# Designing an antibody against xanthine-guanine phosphoribosyltransferase

The target is xanthine-guanine phosphoribosyltransferase from Agrobacterium fabrum: MSLPDKAFPVSWDQFHRDARALAWRLAGLDKEFRAIVCITRGGLVPAAIISRELNIRMIDTVCIATRHDYVNQGDTVLLKGVAPELTTDAGEGVLVVDDLTDTGKTALEVREMLPRAHFACVYAKPKGVPTIDTFVTEVSQDTWIYFPWDMGFTYQEPIAKGSRG

The starting antibody Fv, numbered sequentially along each chain, is: VH: EVQLQQSGPELVKPGASVKMSCKASGYTFTDSAFNWVKQSHGKSLEWIGRIDARNGKTFYNQKFKGKATLTVDKSSRTAHMELRSLTSADSALYFCVRNPYYLLTGLHYWGQGTTVTVSS VL: DILLTQSPAILSVSPGERVSFSCRASQSIKIVLHWYQQRTNGSPRLVIKYALFLESGIPSRFSGSGSGTDFTLSINSVESEDIADYYCQQGYDYPVTFGGGTKLEIK

Modelled complex:
């Protein structure tokens, strides 16, 4: 009998501490980062914390979604790329930030744009670990992470429920 | 579906130039970047360069600067490569490879290749 | 330029055997290494991307491992359709470069 999925709820205080721990590890690398590229949406909060802690003022975003059509099942779609000046030297000196790497698929897509960038996540699952350079905590592949922006006292659905109309 | 149709074989004399084509279908042309790859008789593969179909920006392998010229024609949805001042060393199979413009690495969609034979 | 050295030049194995292809980079390229299969008279086909990840439509008997400078492509149980040349390619820095290839033969 397989075990049920594990839960890993994260409070705002815990997330803040973990993101600062990530910033400490990044500071210890003897690298100067010229910019942050955050992978939206989950990268937004840790990027803000790391930007402040490492005094990096240049922050850009990259927005990738999974395409859903029969022929290209599993492909990604670039909703918003990075500023062209950040692709200089294949992204050397750029810090890419996300909250979590699960399978690593999103990280690979961004690395194709920024092959020499440094990739950092707060949390990592085993399948995603090979795709990034720095992380704080590894959890099992079947762990559900509940991020503080998804929580009140319990999980909260987004206010906008997928209707466009 | 993505399809790349490259132009047919070329038999040319030393010193001449040749221009080959790579016509794309099944994908938005302006969302593409086109790479060109040379395969010599010894099976070695060499990257020639890349052109972004959106804005015509090119990146060349230094080895092929002055030898190869990459262009795109949006109206015909065709990428072109011209090789000039041909020598026997240029006899090879030349592949056109199409990627989304924002992907800088990985060579995803390969054409069938164009054979160039330079004979005296 | 980043040099990729593939070894051996030729692998000769019996059907059903496990085979491994080696690619060594002249400097760290992290995981930005891709593997291609090219059958006789065919175009190269992407098999493994980013050292580790199987491309869609490629049989699960193919796998990749490695990071940094040492990379391996493996086929668990070789089939006759796997007869081909195999190339590694780095996309970490310009110019894009390829290994010299390894030919797979079936005894």
């Amino acid at each position: 009998m397989s075990l049920p999925d594990k839960a890993f709820p994260v409070s705002w205080d815990q997330f803040h501490r973990d993101a600062r721990a990530l910033a400490w590890r990044l500071a210890g690398l003897d690298k100067e980062f010229r910019a942050i590229v955050c992978i939206t949406r989950g990268g937004l909060v840790p990027a803000a914390i790391i930007s402040r802690e490492l005094n990096i003022r240049m922050i850009d975003t990259v927005c990738i979604a999974t395409r859903h059509d029969y022929v290209n099942q599993g492909d990604t779609v670039l909703l918003k790329g990075v500023a062209p000046e950040l692709t200089t030297d294949a992204g050397e000196g750029v810090l890419v930030v996300d909250d979590l790497t699960d399978t690593g698929k999103t990280a690979l897509e961004v690395r194709e744009m920024l092959p020499r960038a440094h990739f950092a996540c707060v949390y990592a699952k085993p399948k995603g670990v090979p795709t990034i350079d720095t992380f704080v905590t590894e959890v099992s592949q079947d762990t559900w992470i509940y991020f503080p922006w998804d929580m009140g006292f319990t999980y909260q659905e987004p206010i906008a429920k997928g209707s466009r109309g | 579906e993505v399809q790349l149709q490259q132009s047919g074989p070329e038999l040319v004399k030393p010193g001449a130039s040749v221009k080959m084509s790579c016509k794309a279908s099944g994908y938005t042309f302006t969302d593409s970047a086109f790479n060109w790859v040379k395969q010599s008789h010894g099976k070695s593969l060499e990257w020639i360069g890349r052109i972004d179909a959106r804005n015509g920006k090119t990146f060349y392998n230094q080895k092929f600067k002055g030898k190869a010229t990459l262009t795109v024609d949006k109206s015909s949805r065709t990428a072109h490569m011209e090789l000039r001042s041909l020598t026997s060393a240029d006899s090879a199979l030349y592949f056109c490879v199409r990627n989304p413009y924002y992907l800088l690495t990985g060579l995803h969609y390969w054409g069938q290749g164009t054979t160039v034979t330079v004979s005296s | 330029d980043i040099l990729l050295t593939q070894s051996p030049a030729i692998l000769s194995v019996s059907p059903g055997e496990r085979v491994s292809f080696s690619c060594r980079a002249s400097q760290s390229i992290k995981i930005v290494l891709h593997w291609y299969q090219q059958r006789t008279n065919g175009s190269p086909r992407l098999v493994i991307k980013y050292a580790l990840f199987l491309e869609s439509g490629i049989p699960s008997r193919f796998s990749g491992s490695g990071s940094g400078t040492d990379f391996t492509l493996s086929i668990n149980s070789v089939e006759s359709e796997d007869i081909a040349d195999y190339y590694c390619q780095q996309g970490y820095d310009y110019p894009v470069t390829f290994g010299g290839g390894t030919k797979l033969e079936i005894k």

All structures and binding effects below are a model's predictions, not measurements.

## The CDR3 loops and their neighbors

The first variant, heavy-chain Y109I + light-chain Y92T, is less likely to bind than the starting design, by the model. Light-chain Y92 in CDR-L3 rests against target P115 and R116, while heavy-chain Y109 in CDR-H3 makes no lasting contact. The variant cannot be placed reliably on the target. Threonine may be too short to replace the ring, though either mutation could be responsible.

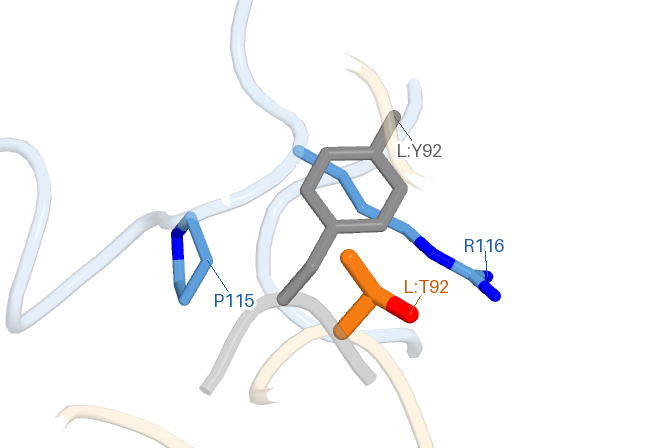
Light-chain Y92T beside target P115 and R116, with the old side chain in gray, the new one in orange and target residues in blue. The close-ups each come from a single predicted structure, whose polar contacts are dashed; a bond that most other predictions lack is treated as absent in the text.

Heavy-chain Y101W + light-chain L52F is predicted to be deleterious. In the parent, still the starting design, heavy-chain Y101 grazes target L78, and light-chain L52 in CDR-L2 meets target P130. Both mutations add bulk, but the variant's position is too uncertain to show whether either crowds the surface.

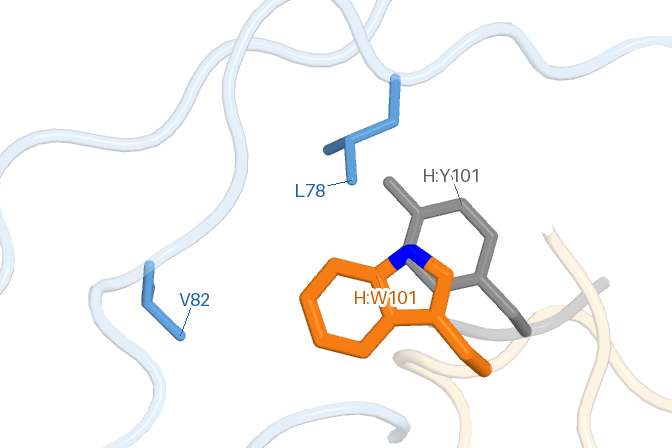
Heavy-chain Y101W with target L78 and V82.

With light-chain Y92R alone, predicted affinity decreases. The tyrosine's contacts with target P115 and R116 give way to an unsettled complex. Arginine probably suits this spot poorly because it brings positive charge next to R116 and, like threonine, has no ring to lay against the proline.

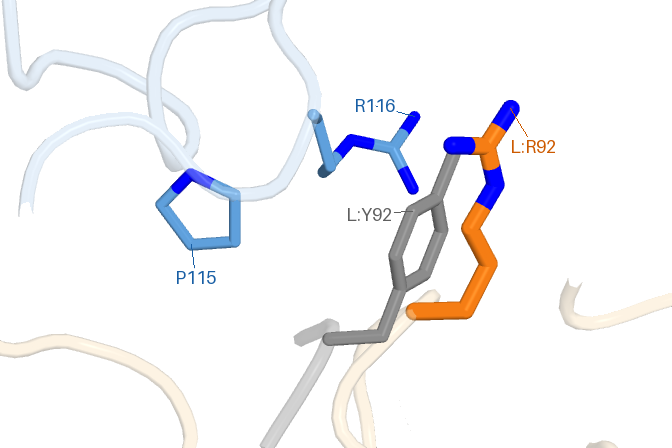
Light-chain Y92R with target P115 and R116.

## Around the target's helix

The modelled interface improves greatly with heavy-chain L104W + light-chain Y50F, which becomes the new parent. Light-chain Y50 in CDR-L2 lay against target L108 and E112, hydrogen bonding to both the side chain and the backbone of that helix glutamate. F50 gives up those bonds, keeps the packing and adds target R111.

In CDR-H3, heavy-chain W104 loses the leucine's contact with target M113 but still bonds to E112 through its backbone. Its neighbor, heavy-chain T105, gains hydrogen bonds to E112 from both backbone and side chain. Removing the tyrosine hydroxyl may free E112 to pair with CDR-H3, although the tryptophan's share cannot be separated.

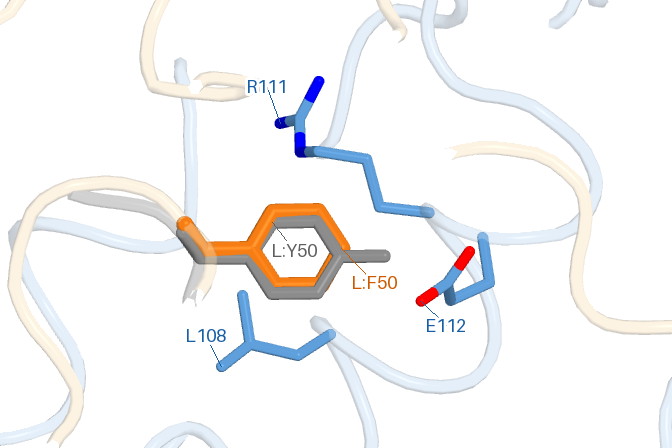
Light-chain Y50F with target L108, R111 and E112.

Heavy-chain Y102M + light-chain V32I lowers predicted affinity sharply. Heavy-chain Y102 spans target L78 and M113, whereas methionine retains only M113. In CDR-L1, light-chain I32 meets target R111 and P115 just as valine did, but light-chain Y92 loses its contact with P115. The broad ring may be needed to cover both hydrophobic residues, or isoleucine's extra carbon may disturb the packing around the proline.

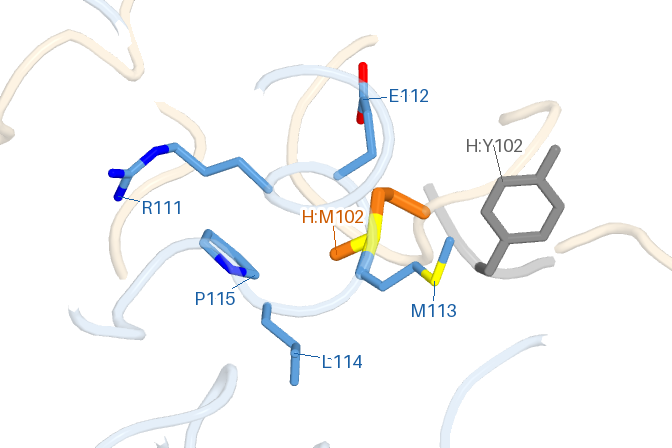
Heavy-chain Y102M with target R111, E112, M113, L114 and P115, the old binder laid onto the new pose.

## CDR-L1 and CDR-L2

Light-chain I31F makes binding far less likely, by the model. In the parent, this CDR-L1 isoleucine only brushes target L108, R111, P130 and T131, yet phenylalanine leaves the antibody without a dependable placement. Light contact need not mean spare room, and a rigid ring may fit badly among these residues.

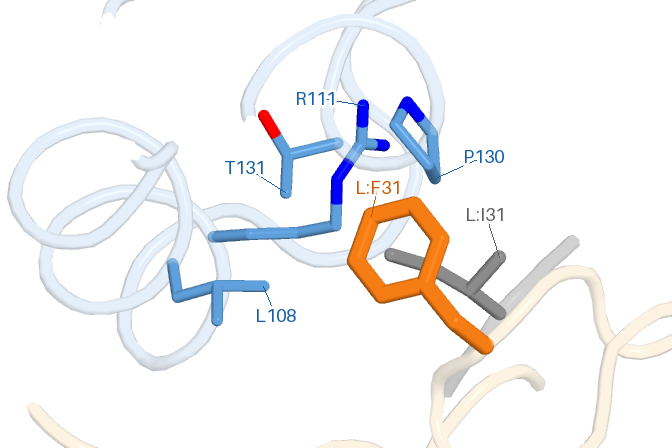
Light-chain I31F with target L108, R111, P130 and T131.

Light-chain F53W + G91S is predicted to be strongly deleterious. Tryptophan in CDR-L2 keeps the phenylalanine's contacts with target L108 and T131, and serine in CDR-L3 skims target P115 as glycine did. What changes lies elsewhere: heavy-chain W104 and T105 lose their hydrogen bonds to target E112. Added bulk at either site may shift the antibody enough to pull CDR-H3 out of alignment.

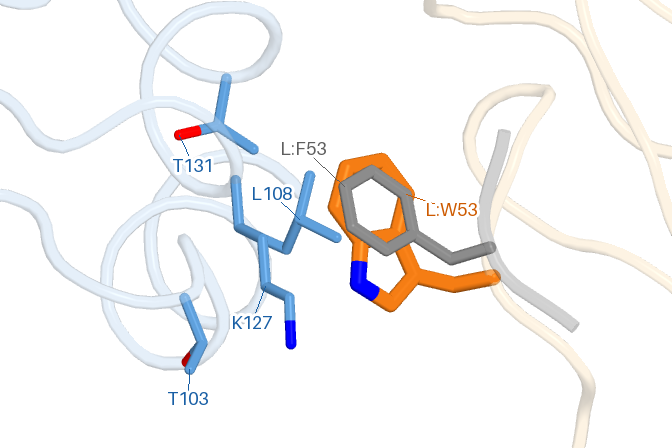
Light-chain F53W with target T103, L108, K127 and T131.

For heavy-chain Y27T + light-chain I31H, the modelled interface deteriorates severely. Heavy-chain Y27 in CDR-H1 touches target V71 in the parent, and threonine offers much less surface. Histidine puts a polar ring where light-chain I31 lay near target L108 and P130. No trustworthy arrangement emerges, so the two effects cannot be told apart.

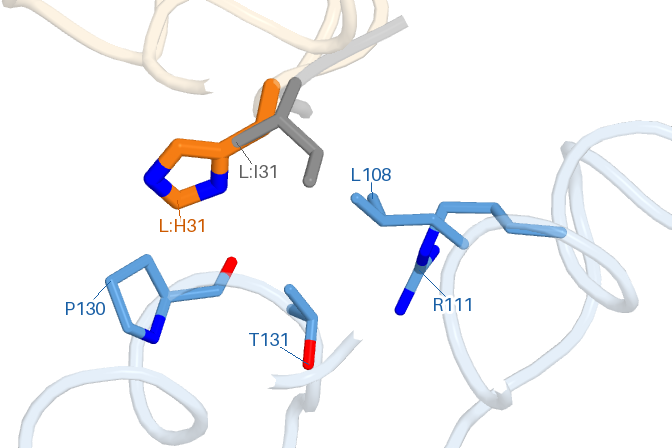
Light-chain I31H with target L108, R111, P130 and T131.

Predicted affinity falls steeply with light-chain F50Y + L52I. Light-chain I52 still meets target P130, and light-chain I31 even gains firmer contact with target T131. The restored tyrosine keeps the ring's packing and again bonds to the backbone of target E112, while heavy-chain W104 and T105 lose their backbone bonds to that residue. This supports the idea that the hydroxyl competes with CDR-H3, though L52I may contribute.

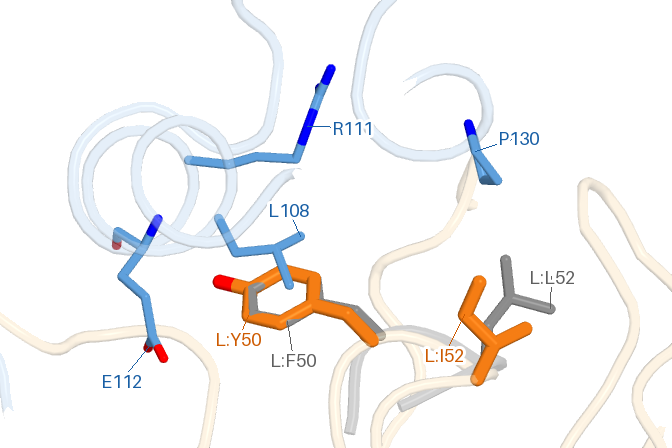
Light-chain F50Y + L52I with target L108, R111, E112 and P130.

## CDR-H3 and the adjoining light chain

By the model, heavy-chain Y102T + light-chain F50N is much less likely to bind. It removes one ring from target L78 and M113, and another from target L108, R111 and E112. The model no longer settles on a complex, plausibly because small polar side chains cannot cover these largely nonpolar patches.

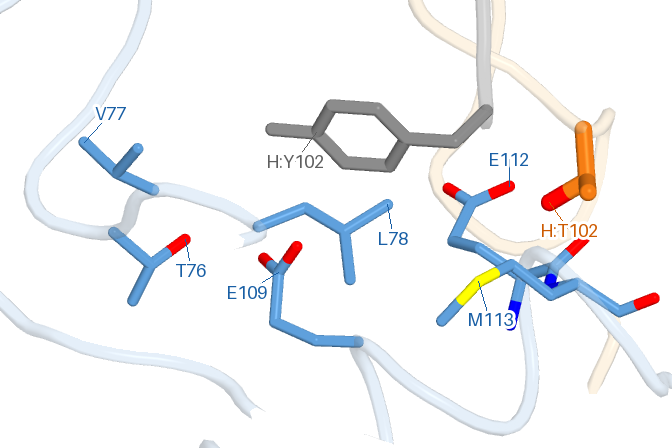
Heavy-chain Y102T with target T76, V77, L78, E109, E112 and M113, the variant laid onto the parent's pose.

Heavy-chain W104P + light-chain E55Q brings a large drop in predicted affinity. Light-chain position 55 has no persistent target contact either way. Proline, which has no backbone NH and restricts loop shape, loses the tryptophan's backbone bond to target E112. Heavy-chain L103 also leaves E112, T105 loses its backbone bond there, and Y102 leaves target L78.

New contacts appear: heavy-chain Y101 reaches target E109 and E112, and light-chain K49 forms a salt bridge with E112. They apparently cannot make up for the disruption along CDR-H3, for which proline is the likelier cause.

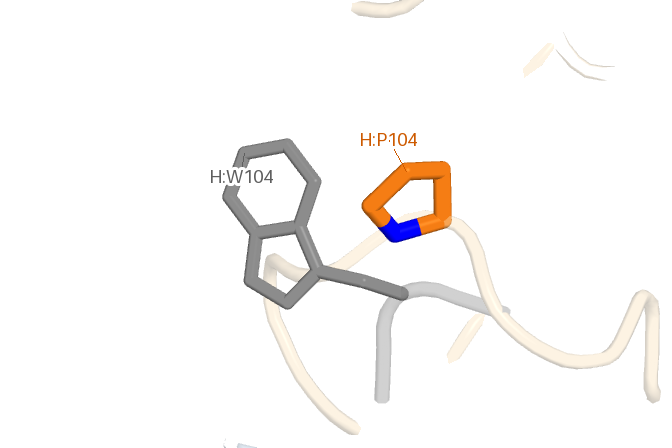
Heavy-chain W104P, the old binder laid onto the new pose, with no target residue close enough to be drawn.

The prediction for heavy-chain Y109D + light-chain I31N is markedly deleterious. Heavy-chain Y109 only glances off target Q73 in the parent, and light-chain I31 has just its faint contacts. Both become smaller and more polar, and the placement becomes unreliable. Such sparse contacts do little to explain so large an effect.

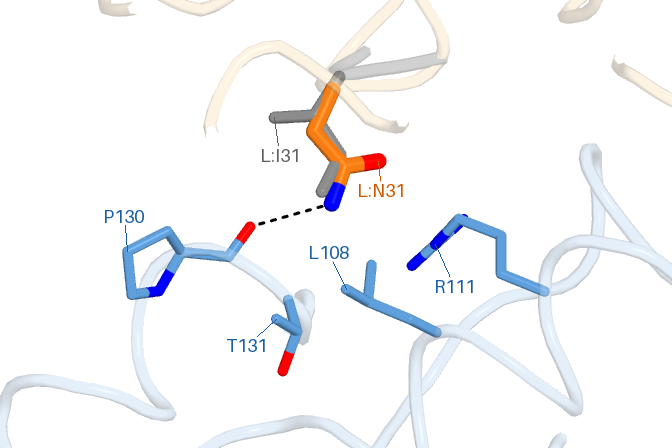
Light-chain I31N with target L108, R111, P130 and T131.

The modelled interface deteriorates badly with light-chain I31V + F53I. Both sites stay hydrophobic but shrink, and both face target L108 and T131 in the parent. The variant finds no convincing position, perhaps because too little surface remains to cover that shared patch.

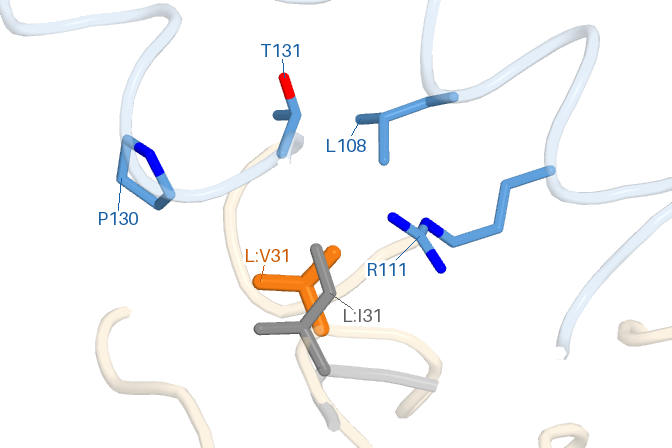
Light-chain I31V with target L108, R111, P130 and T131.

Heavy-chain L103K increases predicted affinity and is carried forward. The leucine in CDR-H3 simply leaned on target E112. Lysine preserves that contact and adds a salt bridge to target E109, about one helical turn away, while heavy-chain Y102 gains a hydrogen bond to E109 too. A long side chain with a positive tip seems well matched to this acidic face.

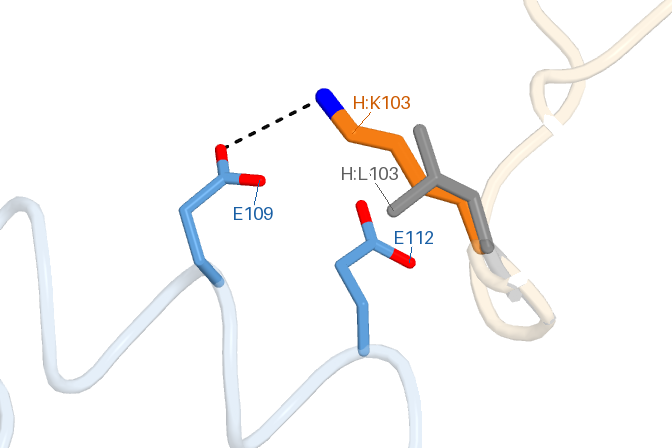
Heavy-chain L103K with target E109 and E112.

## What this target wants from a binder

The best design carries heavy-chain L103K + L104W and light-chain Y50F. It has a confidently modelled interface and is predicted to be far more likely to bind than the starting design.

Its sequence is: VH: EVQLQQSGPELVKPGASVKMSCKASGYTFTDSAFNWVKQSHGKSLEWIGRIDARNGKTFYNQKFKGKATLTVDKSSRTAHMELRSLTSADSALYFCVRNPYYKWTGLHYWGQGTTVTVSS VL: DILLTQSPAILSVSPGERVSFSCRASQSIKIVLHWYQQRTNGSPRLVIKFALFLESGIPSRFSGSGSGTDFTLSINSVESEDIADYYCQQGYDYPVTFGGGTKLEIK

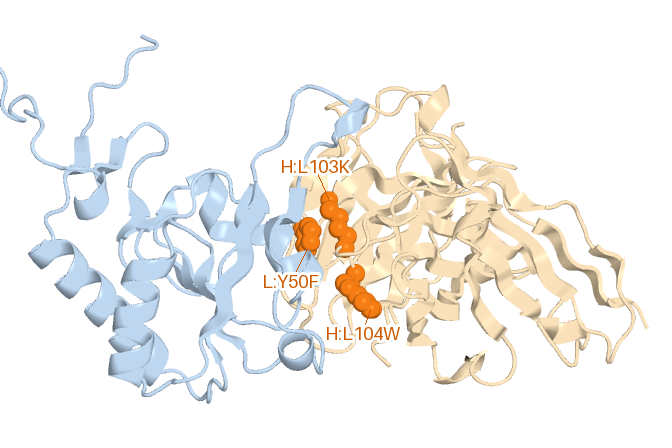
The whole final complex, with the target in pale blue, the binder in pale orange and side chains that differ from the start as orange spheres.

The predictions favor a CDR-H3 that engages the target's acidic helix. Heavy-chain K103 supplies a positive charge for target E109, the W104 backbone and T105 hydrogen bond to target E112, and the Y102 ring covers target L78 and M113 while bonding to E109.

On the light chain, they favor hydroxyl-free F50 against target L108, R111 and E112, F53 against target L108 and T131, and aromatic Y92 against target P115 and R116. Compact hydrophobic residues at light-chain 31, 32 and 52 fill in around them. Light-chain K30 and D93 form salt bridges with target D133 and R116, respectively, though neither was varied.

The clearest things to avoid, by the model, are arginine at light-chain 92 and phenylalanine at light-chain 31, each tested alone. Paired mutations also argue against proline at heavy-chain 104, shrinking the interface aromatics, and any change that costs CDR-H3 its hydrogen bonds to target E112.